Fitting a minibinder to the aromatic face of a DUF2489 protein

An exposed tryptophan or phenylalanine offers a binder a broad, greasy surface to cover, while an exposed loop offers polar groups that need hydrogen-bond partners once water is pushed aside. This site, on a DUF2489 domain-containing protein from Pseudomonadota, has both side by side, with charged residues around the rim. The problem is to cover the rings while accommodating their polar neighbours. All structures and outcomes here are computational predictions, and none comes from an assay.

The target sequence: MDKPDWVTNEASWIKTCKKVVARARDLEENRIGVIVCAREMCKLAFWLRAEDDQDFKVFRDIDSDSAHLPAGQERQRWAQSALQREDVKIAEVENAWHSAAIKAAQSLKQKYESHEKHT

The starting design, a helical minibinder of 90 residues: SVEEKKKEFEKKLNNLGENAKNMSASEIKARIEELRKAFGKLYMVLPEKTGEKLRFKYIKVLKPVYEYALAEIGEKDLLRYIAKIISWLE

Folding the sequences together gives this model.
């Protein structure tokens, strides 16, 4: 992805692009779940002014389906019995979206990894 | 200008912090969404140090707004929304 003309802080642009690639890899390698990845990708799409990208839209749809679920750090404030019930719902959402999320992540990784040059 | 937009953002941010107790849940959410969009336009065009200072200022205002909403409004959707924005900034 070439730097847009509206960007004047190239360092922040590059850092944000690298985060897209890193989150895509984290999902592919099972370091984060689908819901957590979607939440991060929505943030990154907003900073990149790329919310209209169809691959980022996949993650926006996942976030919309899962915003109420305790998939992130908020879990620490939940009773364990409540988490056990909610984890069934979390698994259902993640299973339903897993294939679409991986495909979108791989596409975004390809779009944004041009900023990860080897010497 | 970018400096004028930064000053406008800071003014609106301070207004939210000072007046949240006089706002409904939907008003707070609308103001934060407006601020989110404005911040996104600034962050990629500000110098790195200036952008980071603005980001910390934004977090510093949102956290008391979250605490007020938790204590006095109690609406789950609003609380989730504010927490999401704070998480995006941190």
């Amino acid at each position: 992805m070439d730097k847009p003309d509206w960007v004047t802080n190239e360092a922040s642009w590059i850092k944000t692009c690298k985060k897209v690639v890193a989150r895509a890899r984290d999902l592919e390698e099972n370091r984060i779940g689908v819901i957590v990845c979607a939440r991060e990708m929505c943030k990154l799409a907003f900073w990149l002014r790329a919310e209209d990208d169809q691959d980022f839209k996949v993650f926006r749809d996942i976030d919309s389906d899962s915003a109420h679920l305790p998939a992130g750090q908020e879990r620490q404030r939940w009773a364990q019995s409540a988490l056990q019930r909610e984890d069934v719902k979390i698994a259902e959402v993640e299973n339903a979206w897993h294939s679409a999320a991986i495909k979108a992540a791989q596409s975004l990784k390809q779009k944004y990894e041009s900023h990860e040059k080897h010497t | 200008s970018v400096e004028e937009k930064k000053k406008e953002f800071e003014k609106k941010l301070n207004n939210l912090g000072e007046n949240a107790k006089n706002m409904s849940a939907s008003e707070i959410k609308a103001r934060i969404e407006e601020l989110r969009k404005a911040f996104g336009k600034l962050y990629m065009v500000l110098p790195e140090k200036t952008g980071e200072k603005l980001r910390f200022k934004y977090i510093k205002v949102l956290k008391p707004v979250y605490e007020y909403a938790l204590a006095e409004i109690g609406e789950k959707d609003l609380l989730r929304y504010i927490a999401k924005i704070i998480s995006w900034l941190e």

The target's F46 and W47 sit on a helix, with R49 in the loop just beyond, and its W6, V7, T8 and N9 form a loop nearby. The binder's second helix lays R36 and K37 against target F46, and F39 against target W47. In the binder loop that follows, M44 nestles among the target's W6, S12, W13, T16 and W47, while the backbone hydrogen-bonds to target T8 and N9. From the fourth helix, binder W88 meets target C42 and K43, binder L89 meets W47, and binder R80 reaches H68.

Each mutant alters the binder and is compared with the reference, the best design so far. At first, that is the starting design.

R36E is a poorer predicted binder than the reference. The arginine in the second helix rests on target F46, and with glutamate there the complex has no reliable placement. A long, positive side chain suits the face of an aromatic ring, so a shorter, negative one is plausibly a worse match.

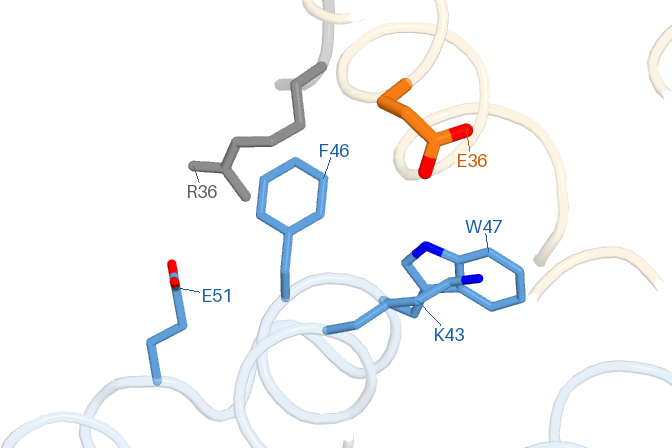
R36E beside target K43, F46, W47 and E51, with the old side chain in gray, the new one in orange and target residues in blue. Throughout, dashed lines are the polar contacts of just the one model drawn; the text follows the consensus of the predictions, so the two can differ.

F39S also gives a poorer predicted binder. The binder's phenylalanine lies against target W47, and the serine mutant cannot be docked with confidence. A small, polar side chain probably leaves too much of the tryptophan uncovered.

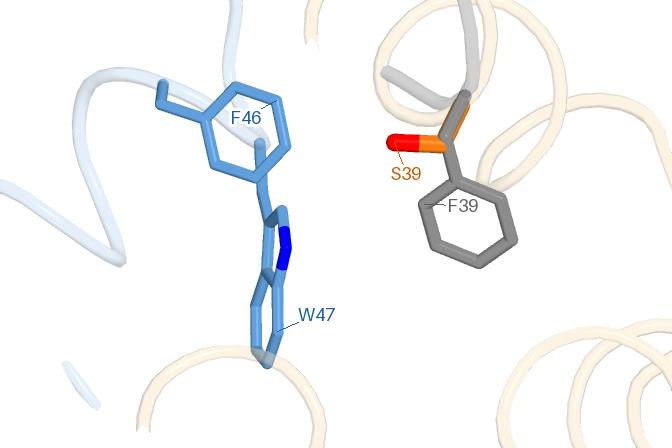
F39S with target F46 and W47.

M44T+R80T is neither a better nor a poorer predicted binder. Threonine 44 keeps the contact with target W6 and a backbone hydrogen bond to T8, and adds a hydrogen bond to R49, but gives up the methionine's other packing. Threonine 80 leaves target H68 and only grazes A67. Binder V45 and L46 lose their backbone bonds, while binder R36 gains a salt bridge to target E51. The new polar contacts may offset the losses, and the reference stays.

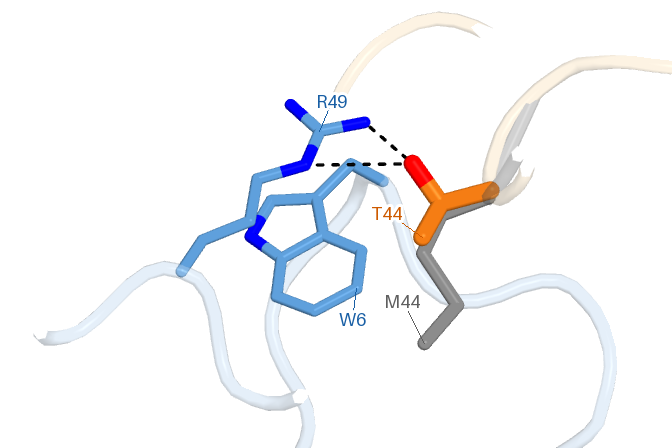
M44T with target W6 and R49, the old binder overlaid on the new pose.

With V45Y, the design becomes a poorer predicted binder. This binder loop residue makes a backbone hydrogen bond to target T8, and the tyrosine version finds no convincing pose. Tyrosine has the same backbone groups, so its bulk or its effect on loop shape is the likelier trouble.

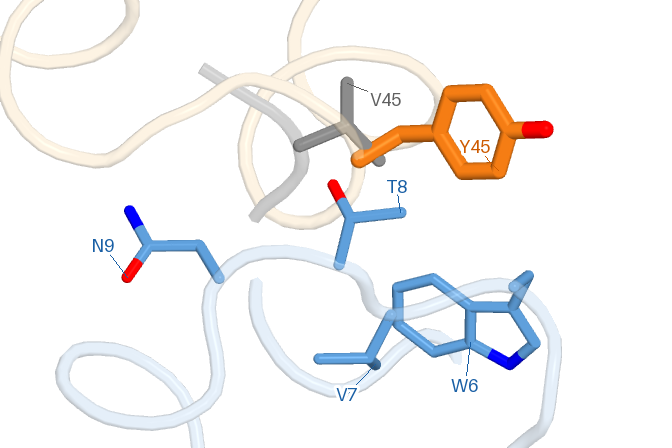
V45Y alongside target W6, V7, T8 and N9.

R80Q+L89I is a much poorer predicted binder. These fourth-helix residues contact target H68 and W47 respectively, and the mutant's position on the target is uncertain. Isoleucine branches closer to the backbone than leucine and may fit the ring less well, but either mutation could be responsible.

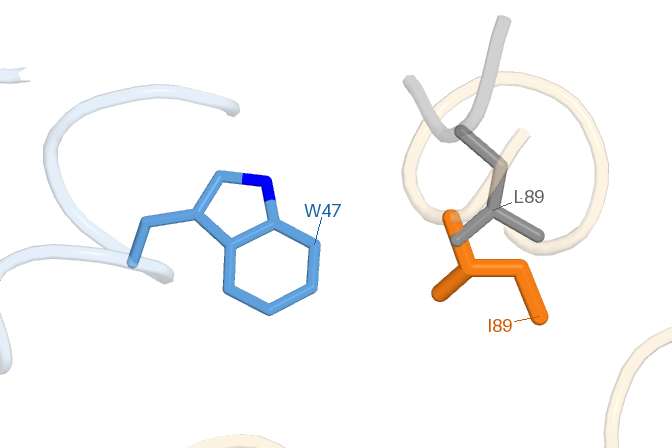
L89I next to target W47.

L46Y+E48A comes out about level as a predicted binder. Binder L46, in the loop, has a backbone hydrogen bond to target N9, whereas the tyrosine only brushes T8 and N9. Position 48, in the third helix, skims N9 with either side chain. The salt bridge from binder R36 to target E51 appears, as does a backbone bond from binder W88 to target W47, yet there is no net gain and neither mutation is kept.

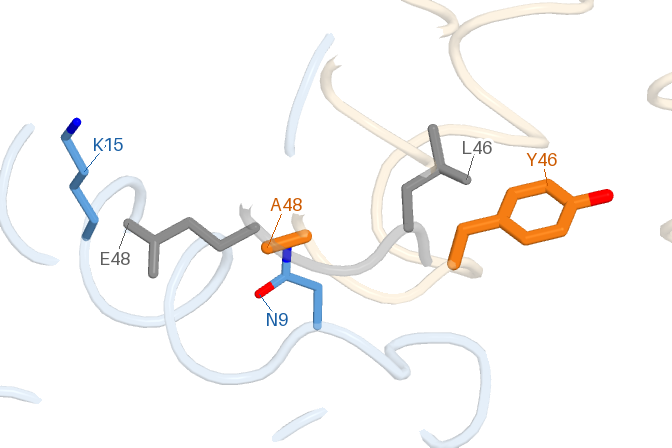
L46Y and E48A near target N9 and K15.

K37E+R80K makes a poorer predicted binder. The reference has K37 on target F46 and R80 on target H68, and the mutant has no dependable pose. Putting a negative charge near F46 recalls R36E, though the accompanying change at 80 prevents a firm attribution.

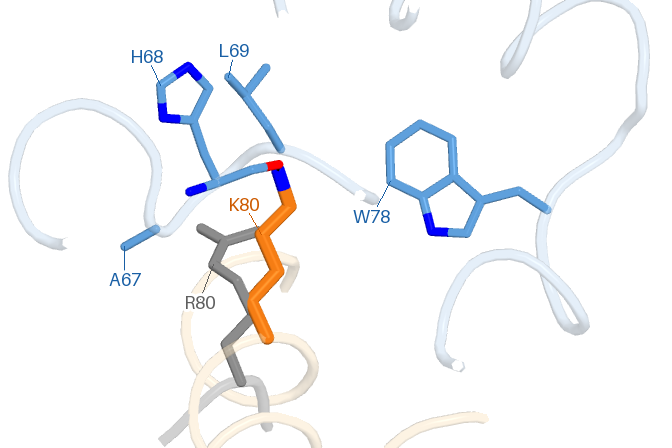
R80K with target A67, H68, L69 and W78.

L46G+E48H is a comparable predicted binder to the reference. The glycine makes backbone hydrogen bonds to target T8 and N9, while binder V45 loses its bond to T8. The histidine lightly touches target N9 and S12. Binder M44 adds target V7, and binder R36 again pairs with target E51. The leucine side chain seems dispensable in this setting, but the pair is not carried forward.

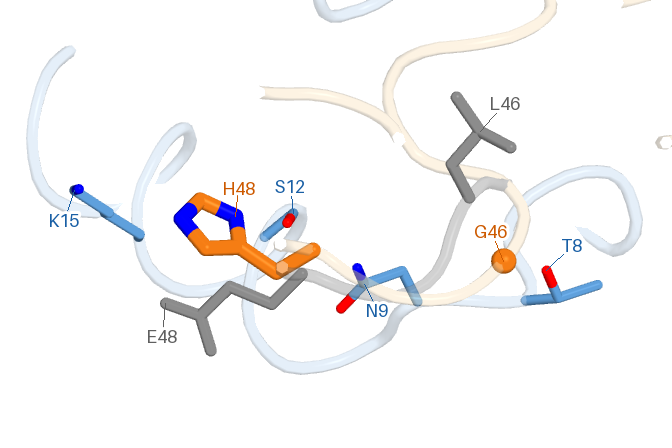
L46G and E48H with target T8, N9, S12 and K15.

R36Y yields a poorer predicted binder. Tyrosine might be expected to stack on target F46 where the arginine lies, but no trustworthy complex emerges. Taken with R36E, this suggests that the position benefits from arginine's flexible reach or its positive charge, which both replacements lack.

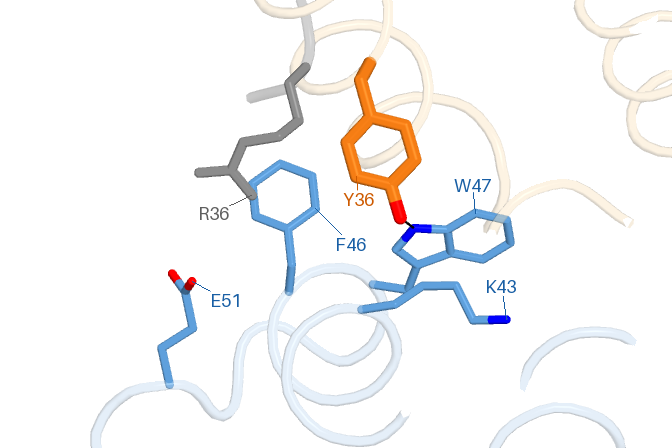
R36Y among target K43, F46, W47 and E51.

V45P is a much better predicted binder and becomes the reference. The proline keeps the backbone hydrogen bond to target T8 and adds packing against W6. Binder M44 trades target T16 for V7, binder E48 settles against target N9, and the bridge from binder R36 to target E51 forms, although binder L46 loses its bond to N9. Proline restricts the backbone and presents a compact nonpolar ring, so it probably both steadies the loop and complements the tryptophan.

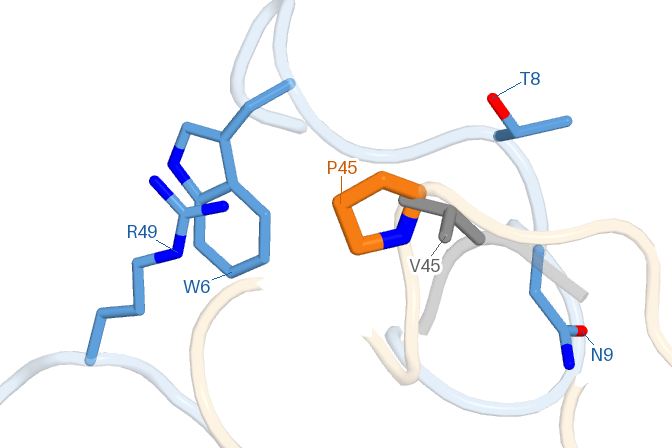
V45P with target W6, T8, N9 and R49.

G40L, made on this new reference, is a poorer predicted binder. The second-helix glycine scarcely meets target F46 and R49, while leucine packs against F46 and W47 and makes a backbone bond to R49. Binder K84 also gains a salt bridge to target D63. However, binder K41 loses its hold on R49, and binder M44 loses target V7. The added bulk seems to shift a close fit, costing more than the new contacts return.

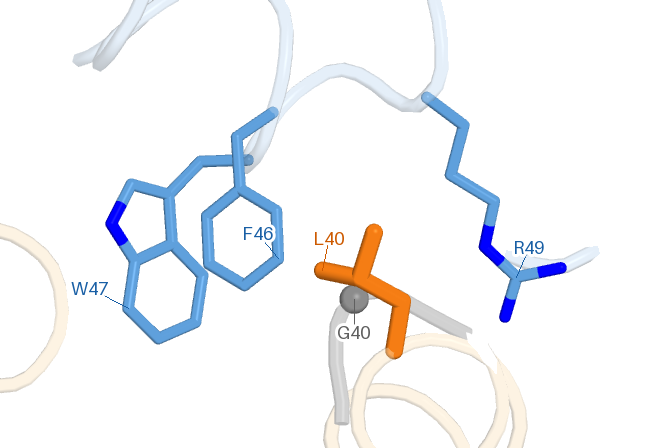
G40L beside target F46, W47 and R49.

For E48N, the result is a poorer predicted binder. The binder's glutamate packs against target N9, and asparagine keeps that contact and adds a hydrogen bond to it. The contacts do not explain the decline.

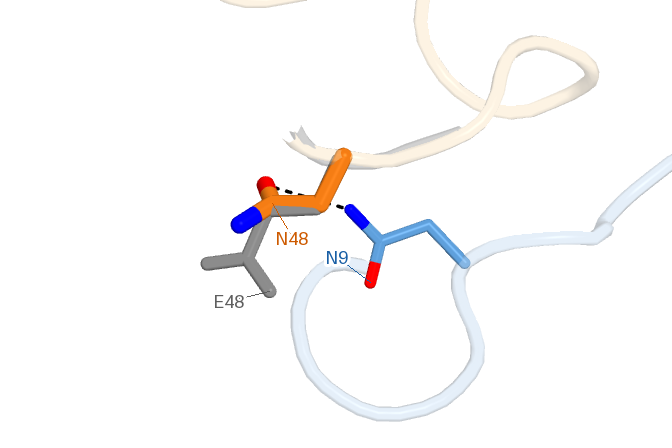
E48N and target N9.

L89K produces a far poorer predicted binder. Leucine covers part of target W47, and the lysine mutant has no credible docking position. Lysine can sit well beside aromatic rings, but here its charged tip would probably be forced into a nonpolar part of the interface.

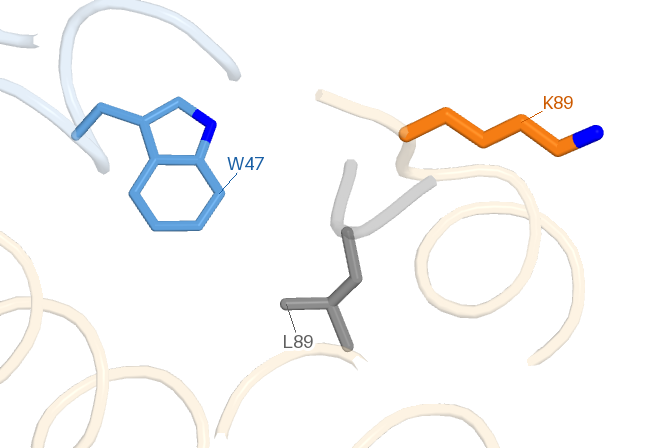
L89K with target W47, the mutant overlaid on the earlier design's pose.

P45Q is a much poorer predicted binder than the proline reference. Glutamine retains the backbone bond to target T8, but replaces packing on W6 with a hydrogen bond to that residue's backbone. Binder E48 also stops packing against target N9. A flexible polar side chain apparently cannot substitute for proline's stiffness and nonpolar contact.

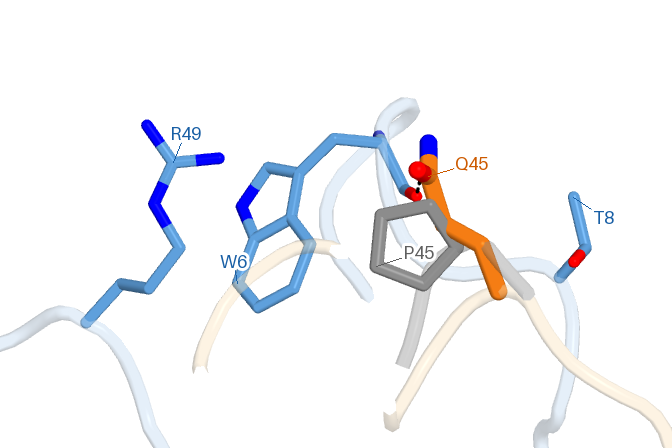
P45Q near target W6, T8 and R49.

L89M gives a better predicted binder and is carried forward with V45P. Leucine contacts target W47, while methionine reaches both W47 and F46. Unbranched and uncharged, with a polarizable sulfur, it likely adapts to the neighbouring rings in a way that leucine, isoleucine and lysine do not.

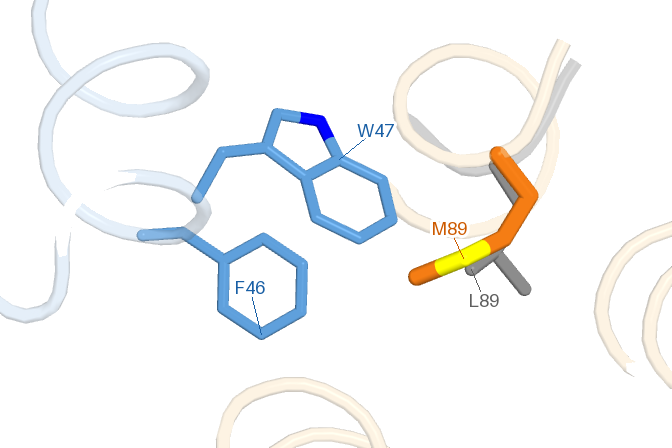
L89M with target F46 and W47.

F39M+K41E is a better predicted binder, and both mutations enter the reference. Methionine 39 maintains the packing on target W47, so that position need not be aromatic. Glutamate 41 keeps the backbone bond to target R49 but loses the lysine's packing there. Its negative charge may suit the arginine, although no salt bridge is seen. Binder R55 now lies against target W47, binder S87 gains a backbone bond to target K43, and the bridge from binder R36 to target E51 disappears. The gain cannot be assigned to either mutation alone.

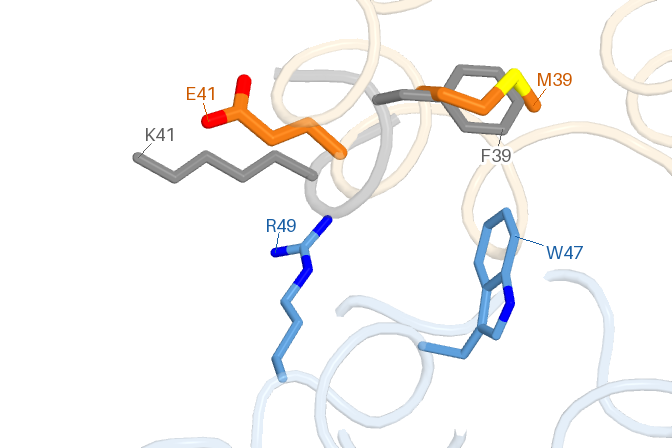
F39M and K41E with target W47 and R49.

E48Y+R55M is a far poorer predicted binder. Both positions are in the third helix. Tyrosine only skims target N9 and S12, where glutamate packs against N9, and methionine contacts target W47 as the arginine does. The looser fit at N9 or the loss of a positive charge beside the tryptophan could be to blame.

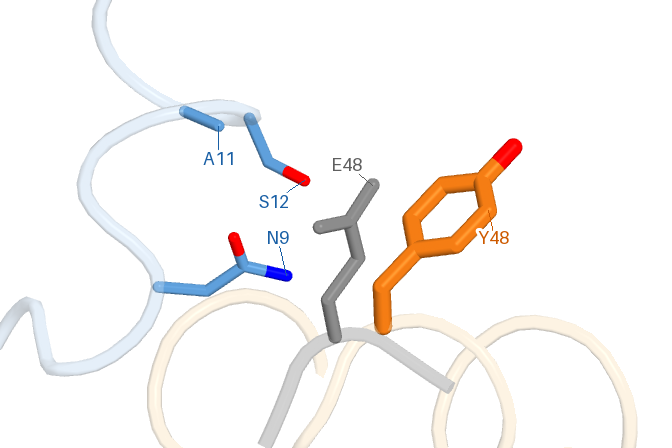
E48Y by target N9, A11 and S12.

The best design overall carries F39M+K41E+V45P+L89M. It is a much better predicted binder than the starting design, with a confidently modelled interface.

Its sequence: SVEEKKKEFEKKLNNLGENAKNMSASEIKARIEELRKAMGELYMPLPEKTGEKLRFKYIKVLKPVYEYALAEIGEKDLLRYIAKIISWME

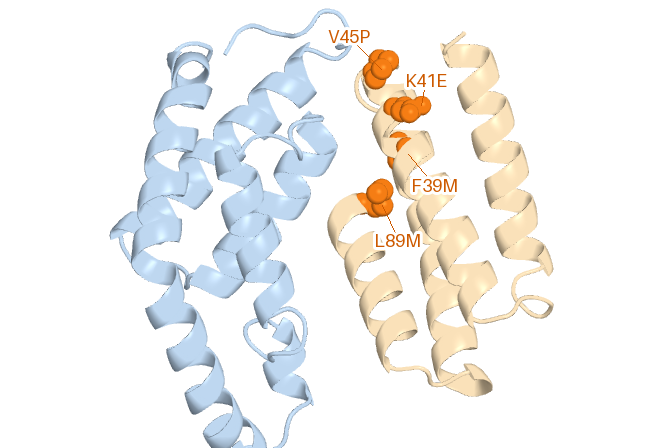
The final complex, with the target in pale blue, the binder in pale orange and side chains that differ from the start as orange spheres.

The predictions favor a binder that surrounds the target's F46 and W47 with long or aromatic side chains. In the final design, binder M39, Y43, M44, R55 and M89 pack against W47, and binder R36, W88 and M89 against F46. Position 36 does best with arginine, 39 with a sizeable nonpolar residue, and 89 with methionine. At the target's loop, the predictions favor proline at binder position 45, against W6 and with a backbone bond to T8. Binder M44 packs broadly beside it, though its own contribution is never isolated. Keeping binder position 40 small appears to preserve the backbone bond from 41 to target R49, and with the proline in place, glutamate is the preferred residue of those tried at binder position 48.

The changes to avoid in the binder are glutamate or tyrosine at 36, serine at 39, added bulk at 40, tyrosine or glutamine at 45, asparagine at 48 and lysine at 89. An extra hydrogen bond or salt bridge is no guarantee of better predicted binding here. The predictions favor close cover of the target's rings, together with a restrained loop that keeps its backbone bonds to the target.